The target is the ribonuclease E inhibitor RraB from Gammaproteobacteria.

Target sequence: MNIRTFLLGLIIANSYAYGADMRDILGKKITLDSLNEMFQNIKNETSWNISGPMLWGYFFTHHEPQKLEQAAEVLIKQGYKYVDIYLSDKDDPNEPDIYWLHVEKVEIHSPKTLDKRNDELYIFANKYALDSYDGMDVGPVKQ

Starting nanobody, numbered sequentially along the chain: EVQLVESGGGVVQPGGSLRLSCVASRIRFSPYRMAWYRQTPGNQRDWLATITSDGTTKYADSVKGRFTVSRDNAKNTVYLQMNSLRPEDTALYYCRDLDRGYWGQGTLVTVSS

Predicted starting complex, target first:
């Protein structure tokens, strides 16, 4: 029994109806504690102003690229910039193909606001039946 | 847009050593896989080694025992230590983010006497 399939059909609908915290229901992988640690590491190890405007990349995966194309169209209307949809390289050729969607947005985040953005994107992935929301990266805003 | 920058290539005699570096311009918050490839003119890029964010490594048979991949997460850098170099190791060396598909521009290694 796949817990992700159960979450897509039942728990997400119930969470919307009852306003439950989706992080508790979805088995969230990226924790606020890990975001706090990463922000501190970036402050200590780079010259970036991580608390200012940064270029945030957001990544989704799916086994069919057409679903990612549809998701990209919705995200563009929400103000994300499309970057690419691409096939992941495989270390083991017997593994199934995995496609990635990369979108990006210039944003100001704290660990707490990024945690909330992640909840929104986990919900988005479930709504559009994508295999996963795989988290984010960050870099300086491009001139 | 430059996402990955390789450095450390150069000219070395057979039996020598070089250490290549790959600095990423973006910091990833999720697990990732980085790899080294090399390419000679007219051929496809050959996979050499992979390292995951937890430090797990894999190597192609052609370099196992001579090359070592490692990482420094604080510097957002992946390394390729190349020992016991041979003339057939002469190539452009690339790093790649396997999940995002980014390639660096490459650094040239020439092994000749």
């Amino acid at each position: 029994m796949n817990i992700r399939t159960f979450l897509l059909g039942l728990i997400i609908a119930n969470s919307y109806a009852y306003g439950a915290d989706m992080r508790d229901i979805l088995g969230k992988k990226i924790t606020l504690d890990s975001l706090n640690e990463m922000f501190q590491n970036i402050k200590n190890e780079t010259s970036w102003n991580i608390s200012g405007p940064m270029l945030w990349g957001y990544f989704f995966t799916h086994h069919e690229p057409q679903k990612l194309e549809q998701a990209a169209e919705v995200l563009i209307k929400q103000g994300y910039k499309y970057v690419d949809i691409y096939l992941s390289d495989k270390d083991d050729p017997n593994e199934p193909d995995i496609y990635w969607l990369h979108v990006e947005k210039v944003e100001i985040h704290s660990p707490k606001t990024l945690d909330k953005r992640n909840d929104e994107l986990y919900i988005f992935a479930n709504k559009y039946a994508l295999d996963s929301y795989d988290g984010m990266d960050v870099g300086p805003v491009k001139q | 847009e430059v996402q990955l920058v390789e450095s450390g290539g150069g000219v070395v005699q057979p039996g020598g050593s070089l250490r290549l570096s790959c600095v990423a311009s973006r910091i990833r918050f999720s697990p990732y896989r980085m790899a080294w490839y090399r390419q000679t003119p007219g051929n496809q890029r050959d996979w050499l080694a992979t390292i995951t964010s937890d430090g797990t490594t894999k190597y192609a048979d052609s370099v196992k025992g001579r090359f070592t991949v490692s990482r420094d997460n604080a510097k957002n850098t992946v390394y390729l230590q190349m020992n016991s170099l041979r003339p057939e190791d002469t190539a452009l060396y690339y790093c790649r983010d396997l999940d995002r598909g980014y390639w660096g521009q490459g650094t040239l290694v020439t092994v000749s006497s």

All structures and binding outcomes here are computed predictions, not measurements.

## Round 1: p.Arg28Leu + p.Leu98Arg

The binder's Arg28, in CDR1, forms a salt bridge with target Asp134, while Leu98, in CDR3, only grazes the target's Ser88–Asp91 loop. With both swaps, predicted affinity is lower, so the start remains the running best. Leu28 rests against target Met38 and Asp137, and Arg98 pairs with target Asp91. The new salt bridge may not repay the lost one, and binder Phe29 also loses some hydrophobic contact.

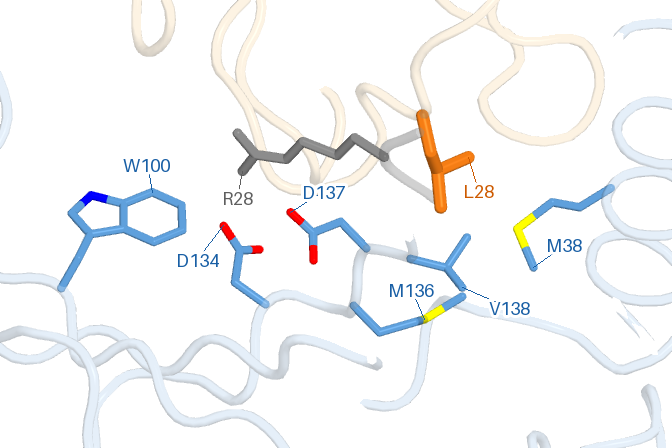
Close-up of p.Arg28Leu near target Met38, Asp134 and Asp137, with the old side chain gray, the new one orange and target residues blue. These views use one predicted model apiece and draw its polar contacts as dashes; the text goes by what most predictions agree on, which may be fewer bonds.

## Round 2: p.Ser30Asn + p.Arg100Phe

Binder Ser30 hydrogen-bonds to the backbone of target Asp134; Arg100, in CDR3, lies against target Phe59 and pairs with Asp137. The variant is predicted to bind more weakly and is dropped. Asn30 keeps the backbone bond, and Phe100 contacts target Phe59, Trp100 and Asp137. Losing a positive charge beside an acidic strand is a plausible cost, though the swaps are not separated.

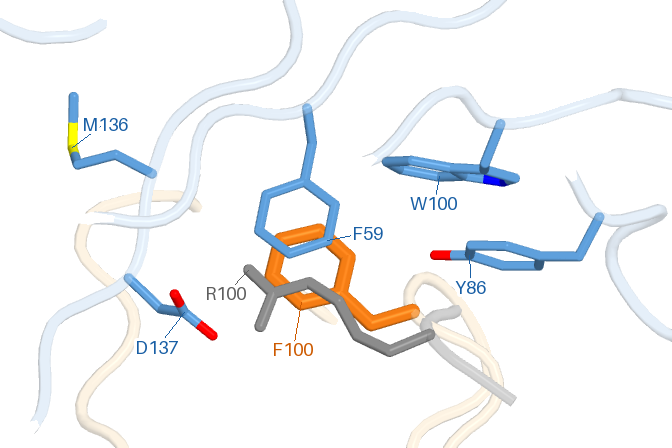
p.Arg100Phe with target Phe59, Tyr86, Trp100 and Asp137.

## Round 3: p.Ile27Tyr

In CDR1, Ile27 sits against target Ile42 and Trp48, its backbone bonded to that of target Val138. This swap is expected to help, and it becomes the running best. Tyr27 keeps those contacts and also reaches Met38 and Thr46 on the target helix, so the larger ring probably fills this mostly hydrophobic site better. Salt bridges also appear from binder Lys75 to target Glu45 and binder Arg100 to target Asp134.

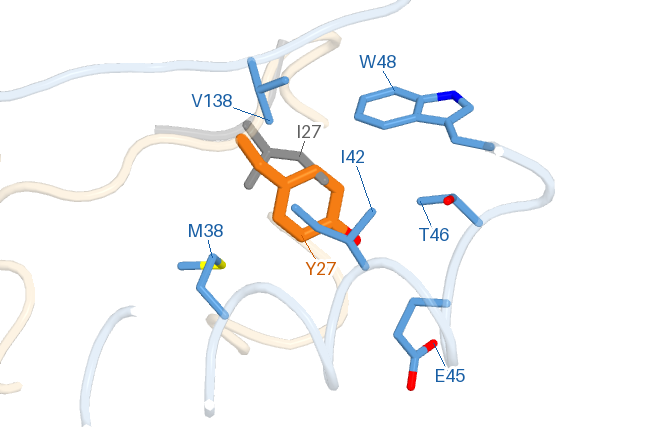
p.Ile27Tyr among target Met38, Ile42, Thr46 and Trp48.

## Round 4: p.Phe29Asn + p.Tyr102Gly

Binder Phe29 nestles among target Leu35, Met38, Phe39, Ile42, Trp56, Met136 and Val138, with a backbone bond to Met136. Tyr102, in CDR3, just brushes target Phe59 and His102. Predicted affinity is about the same, and the running best stands. Asn29 hydrogen-bonds to target Ser34 and touches Leu35 and Met136, while Gly102 makes no lasting contact. Phe29 seems less essential than it looks, although a new salt bridge from binder Lys58 to target Asp91 may compensate.

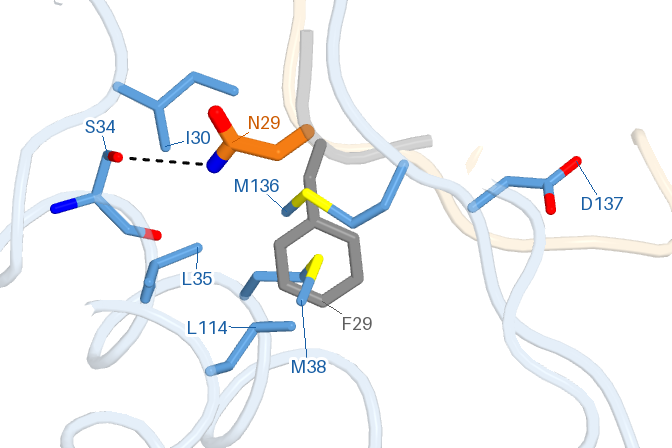
p.Phe29Asn with target Ser34, Leu35, Met38 and Met136.

## Round 5: p.Tyr27Ile + p.Ser30Arg

Binder Tyr27 spans target Met38, Ile42, Thr46 and Trp48, and Ser30 hydrogen-bonds to target Asp134. The pair is far inferior by the score and is discarded. Ile27 gives up target Met38 and Thr46, while Arg30 gains a salt bridge to target Asp134. Undoing round 3 probably explains some of the drop, and the added charge does not rescue it.

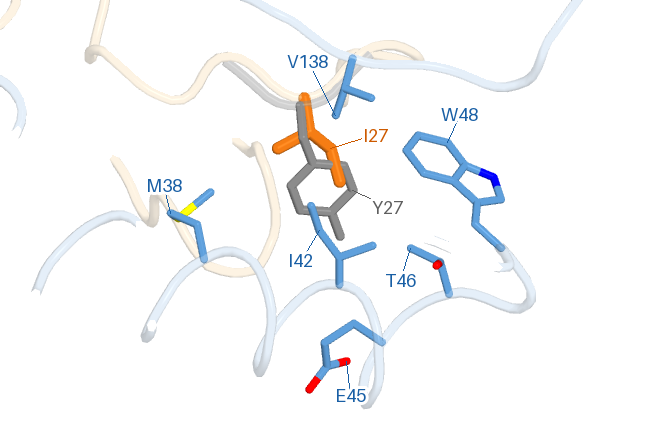
p.Tyr27Ile beside target Met38, Ile42, Thr46 and Trp48.

## Round 6: p.Arg26Val

Arg26, in CDR1, lies along the target's Asp137–Gly139 strand, forming a salt bridge with Asp137 and a hydrogen bond to the backbone of target Leu55. With valine, the design is much less likely to bind, by the model, so arginine stays. Val26 only skims target Trp48 and Val138, and neighbouring binder Tyr27 loses its backbone bond to Val138. Arginine's reach and charge appear to hold this stretch of CDR1 in place.

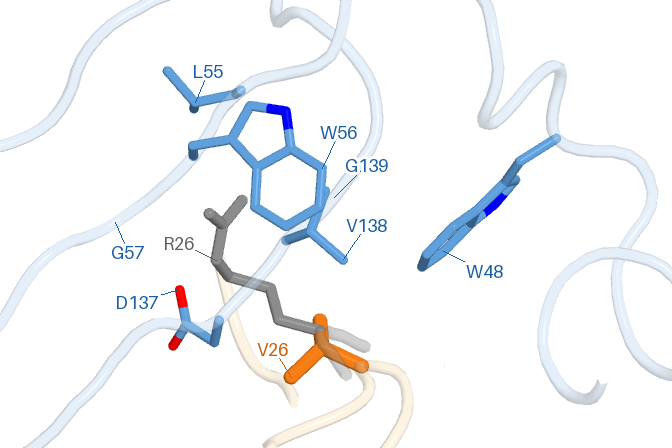
p.Arg26Val with target Trp48, Leu55, Asp137 and Val138.

## Round 7: p.Phe29Ser + p.Ser30Asn

Binder Phe29 occupies the hydrophobic patch around target Leu35, Met38 and Met136, and Ser30 bonds to target Asp134. Predicted affinity is higher, making this the running best. Ser29 touches just target Ser34 and Met38. Asn30 meets target Ile30 and bonds to both the backbone and side chain of Asp134. A smaller residue at 29 might let the loop settle more comfortably, but the contacts do not clearly explain the gain, and neither swap can claim it alone.

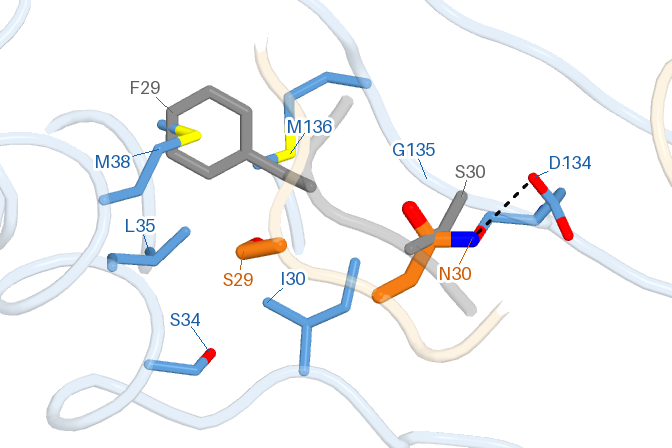
p.Phe29Ser + p.Ser30Asn near target Ile30, Ser34, Met38 and Asp134.

## Round 8: p.Pro31Asp + p.Leu98Lys

Pro31, in CDR1, has no consistent contact with the target, and binder Leu98 only brushes target Ser88 and Asp91. The variant is predicted to bind more tightly, and both swaps are carried forward. Asp31 makes no regular contact either, but Lys98 forms a salt bridge with target Asp91, which binder Tyr37 now touches too. Charge pairing is a reasonable explanation, although removing proline could also alter the loop. Arg98 made the same bridge in round 1, so that bridge alone guarantees nothing.

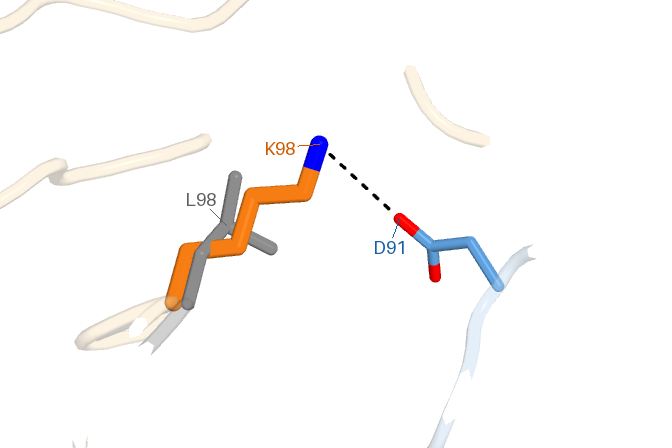
p.Leu98Lys next to target Asp91.

## Round 9: p.Arg26Leu

Binder Arg26 still links the backbone of target Leu55 with the Asp137 side chain. Leucine is expected to hurt badly and is not kept. Leu26 touches target Asp137 without any polar bond, the nanobody repositions, and its Tyr27 loses target Thr46, Trp48 and Val138. As with valine, a hydrophobic side chain seems unable to replace arginine's anchoring bonds.

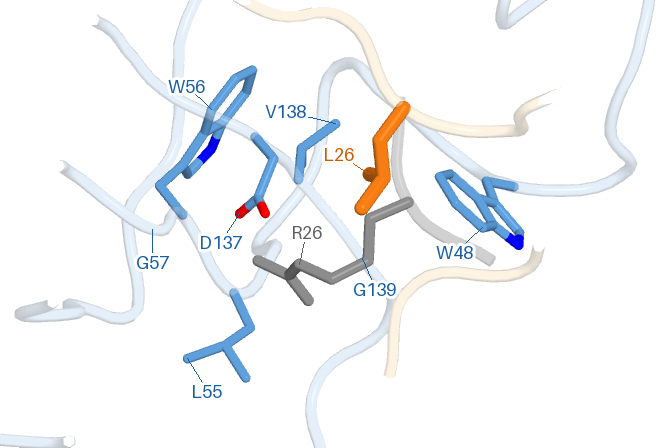
p.Arg26Leu with target Leu55, Asp137 and Val138.

## Round 10: p.Tyr27Trp + p.Ser29Met

Binder Tyr27 sits between the target helix and Trp48, while Ser29 now only grazes the patch around target Leu35 and Met136. Enlarging both gives lower predicted affinity, and the running best is unchanged. Trp27 adds target Asn41 and Glu45, and Met29 contacts target Ser34, Leu35, Met38 and Met136. However, binder Tyr37 loses its hold on target Asp91. The extra bulk may disturb the fit elsewhere.

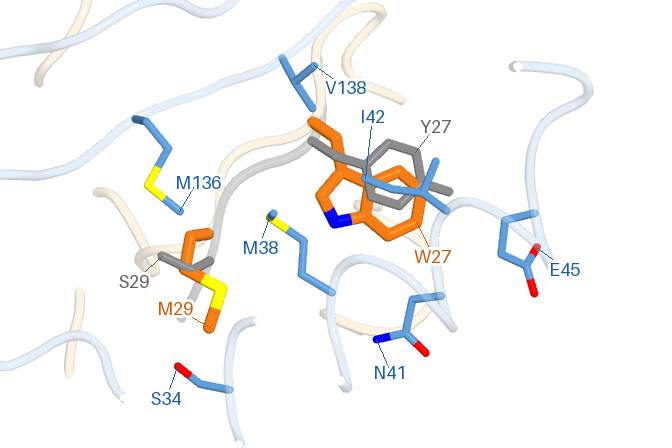
p.Tyr27Trp + p.Ser29Met against target Ser34, Met38, Asn41, Glu45 and Met136.

## Round 11: p.Arg26Glu + p.Tyr27Gly

Binder Arg26 pairs with target Asp137, and Tyr27 covers target Met38, Ile42, Thr46 and Trp48. Predicted affinity is far lower, and the variant is dropped. The binder docks differently, with Glu26 taking over the contacts to target Ile42, Trp48 and Val138 and Gly27 hardly touching anything. Losing the ring and reversing the charge near Asp137 probably both contribute.

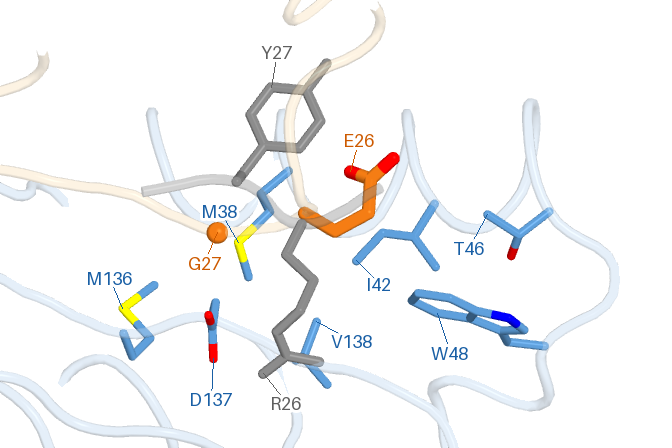
p.Arg26Glu + p.Tyr27Gly near target Ile42, Trp48, Asp137 and Val138, with the old binder laid onto the new pose.

## Round 12: p.Arg26Trp + p.Arg28Asn

Binder Arg26 and Arg28 form salt bridges with target Asp137 and Asp134, respectively. This design is inferior by the score and is set aside. In a rearranged complex, Trp26 takes the site at target Ile42, Thr46 and Trp48 from binder Tyr27, while Asn28 bonds to target Ser34 and the Met136 backbone. The site again holds an aromatic ring, but that apparently cannot offset the lost charge pairs.

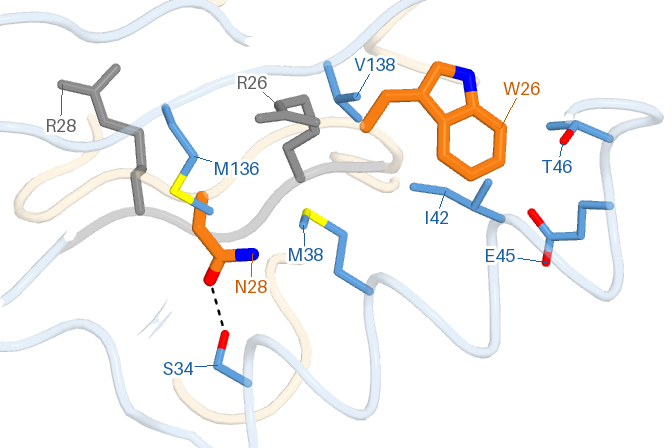
p.Arg26Trp + p.Arg28Asn near target Ser34, Ile42, Thr46 and Met136, with the old binder laid onto the new pose.

## Round 13: p.Arg96Pro

Arg96, in CDR3, hydrogen-bonds to the backbone of target Asp89 and pairs with Asp91. The proline variant is less likely to bind, by the model, so arginine is retained. Pro96 has no persistent target contact. The likely cost is the lost grip on this acidic loop, though proline may also strain the binder's backbone.

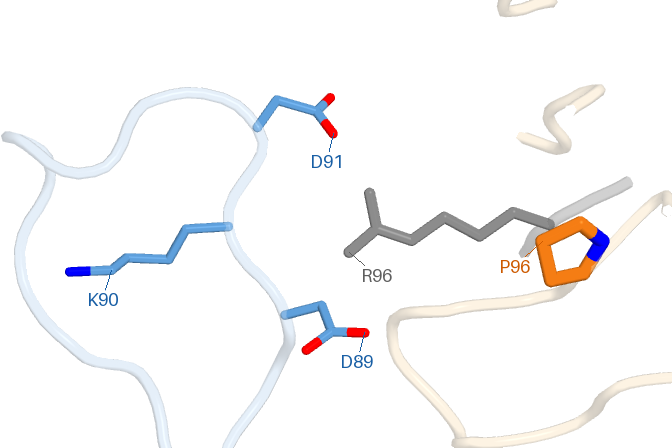
p.Arg96Pro beside target Asp89, Lys90 and Asp91.

## Round 14: p.Asn30Phe + p.Lys98Met

In the running best, Asn30 no longer holds a regular target contact, while Lys98 pairs with target Asp91. The variant is predicted to bind much more weakly and is rejected. Phe30 lies across target Asp134, Gly135 and Met136, and Met98 makes a backbone bond to target Asp89. Lys98's salt bridge is gone, as is the one from binder Arg28 to target Asp134. Hydrophobic groups seem a poor exchange near these aspartates, but either swap could dominate.

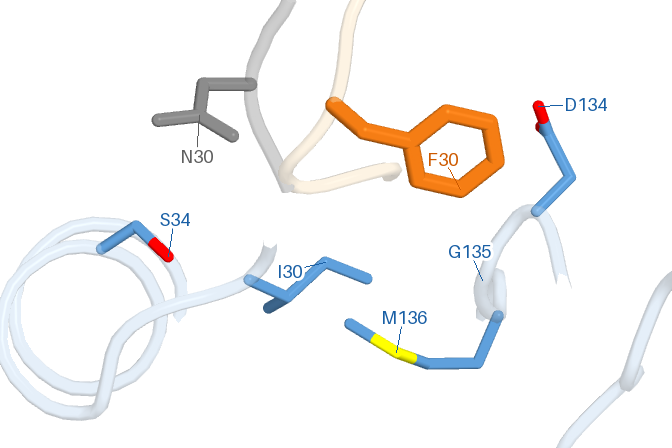
p.Asn30Phe over target Asp134, Gly135 and Met136.

## Round 15: p.Asp99Glu + p.Tyr102Lys

In CDR3, Asp99 lightly touches target Ser88 and Trp100, and Tyr102 rests on target Phe59. The design is about equal by the score, so the running best stays. Glu99 contacts target Trp100 and bonds through its backbone to Tyr86, while Lys102 makes no stable contact. Gains and losses may cancel; together with round 4, this suggests Tyr102 is dispensable.

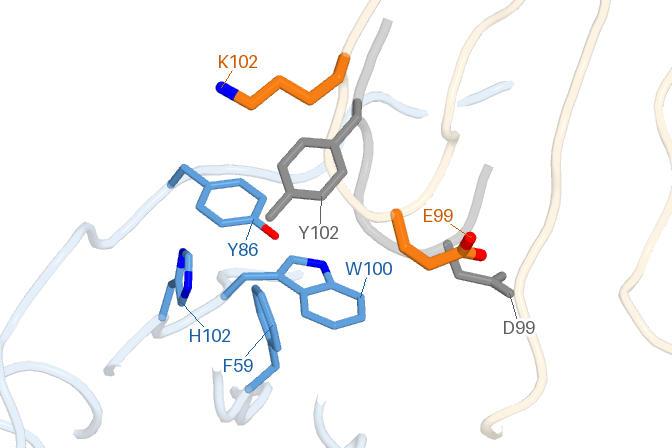
p.Asp99Glu + p.Tyr102Lys with target Phe59, Tyr86, Trp100 and His102.

## Round 16: p.Tyr27Ile

Binder Tyr27, which touches target Met38, Ile42, Thr46 and Trp48, is this time changed alone. Predicted affinity falls sharply, and tyrosine stays. Ile27 keeps target Ile42, Trp48 and the Val138 backbone bond but misses Met38 and Thr46, and binder Arg28 loses its salt bridge. This mirrors round 3 and supports the idea that isoleucine underfills the site.

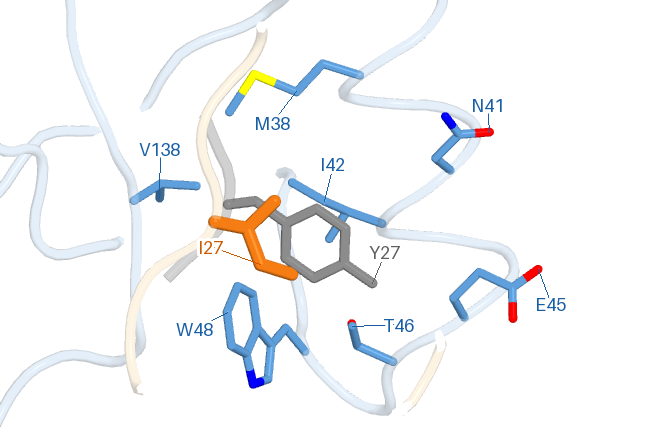
p.Tyr27Ile among target Met38, Ile42, Thr46, Trp48 and Val138.

## Round 17: p.Arg100Tyr

Binder Arg100 lies against target Phe59 and Trp100, bonds through its backbone to Tyr86, and pairs with both Asp134 and Asp137. The swap is expected to hurt and is not adopted. Tyr100 keeps the aromatic contacts and hydrogen-bonds to target Asp134 and the Met136 backbone, but cannot form salt bridges. Consistent with round 2, the positive charge seems to matter here.

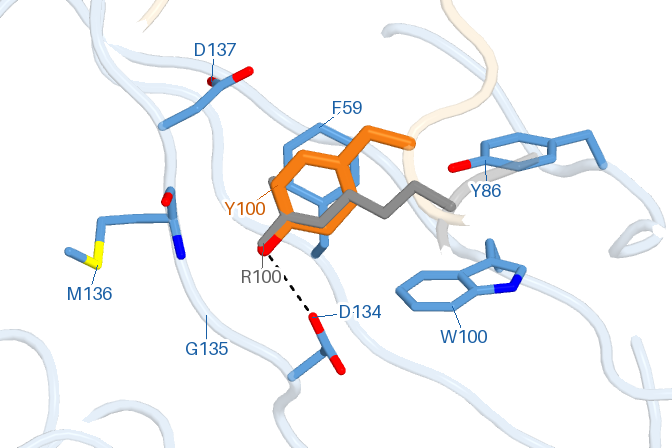
p.Arg100Tyr with target Phe59, Trp100, Asp134, Met136 and Asp137.

## Round 18: p.Tyr27Lys

The ring of binder Tyr27 stretches from target Met38 and Ile42 to Thr46 and Trp48. With lysine, the design is far less likely to bind, by the model, and the running best holds. Like isoleucine, Lys27 keeps target Ile42, Trp48 and the Val138 backbone bond but loses Met38 and Thr46. A slender, charged side chain probably covers this hydrophobic surface poorly.

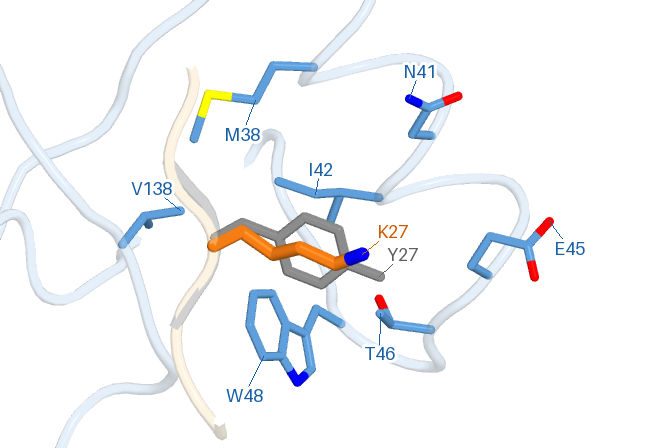
p.Tyr27Lys among target Met38, Ile42, Thr46 and Trp48.

## What RraB wants from a binder

The overall best is the round 8 design, carrying p.Ile27Tyr + p.Phe29Ser + p.Ser30Asn + p.Pro31Asp + p.Leu98Lys. It is predicted to bind far more tightly than the start, with a confidently modelled interface.

Final sequence: EVQLVESGGGVVQPGGSLRLSCVASRYRSNDYRMAWYRQTPGNQRDWLATITSDGTTKYADSVKGRFTVSRDNAKNTVYLQMNSLRPEDTALYYCRDKDRGYWGQGTLVTVSS

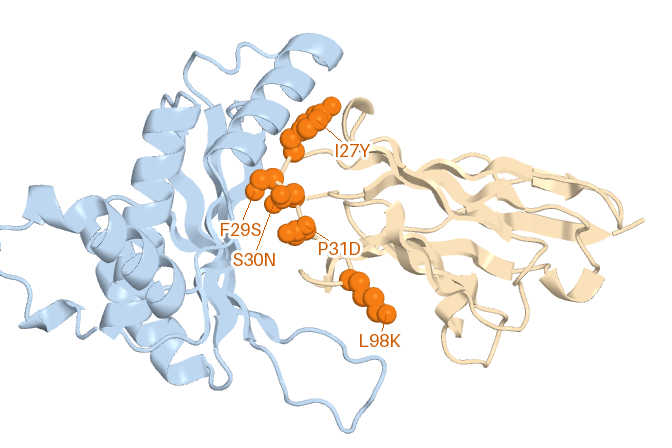
The whole final complex, with the target pale blue, the binder pale orange and side chains that differ from the start as orange spheres.

The predictions favor a well-fitted aromatic ring supported by positive charges. Binder Tyr27 covers target Met38, Ile42, Thr46 and Trp48, while Arg26 secures the loop against target Asp137 and the Leu55 backbone. Arg100 suits a spot where target Phe59 and Trp100 meet Asp134 and Asp137, and Arg96 suits the acidic loop at target Asp89 and Asp91. Arg28, facing target Asp134, and Lys98, facing target Asp91, fit the same pattern, though they change only in paired swaps.

Binder position 29 tolerates a small polar residue, and 102 seems not to need its ring. The predictions argue against a smaller or charged side chain at 27, and against trading the basic residues, above all Arg26, for neutral or acidic ones, even when the replacement touches more of the target.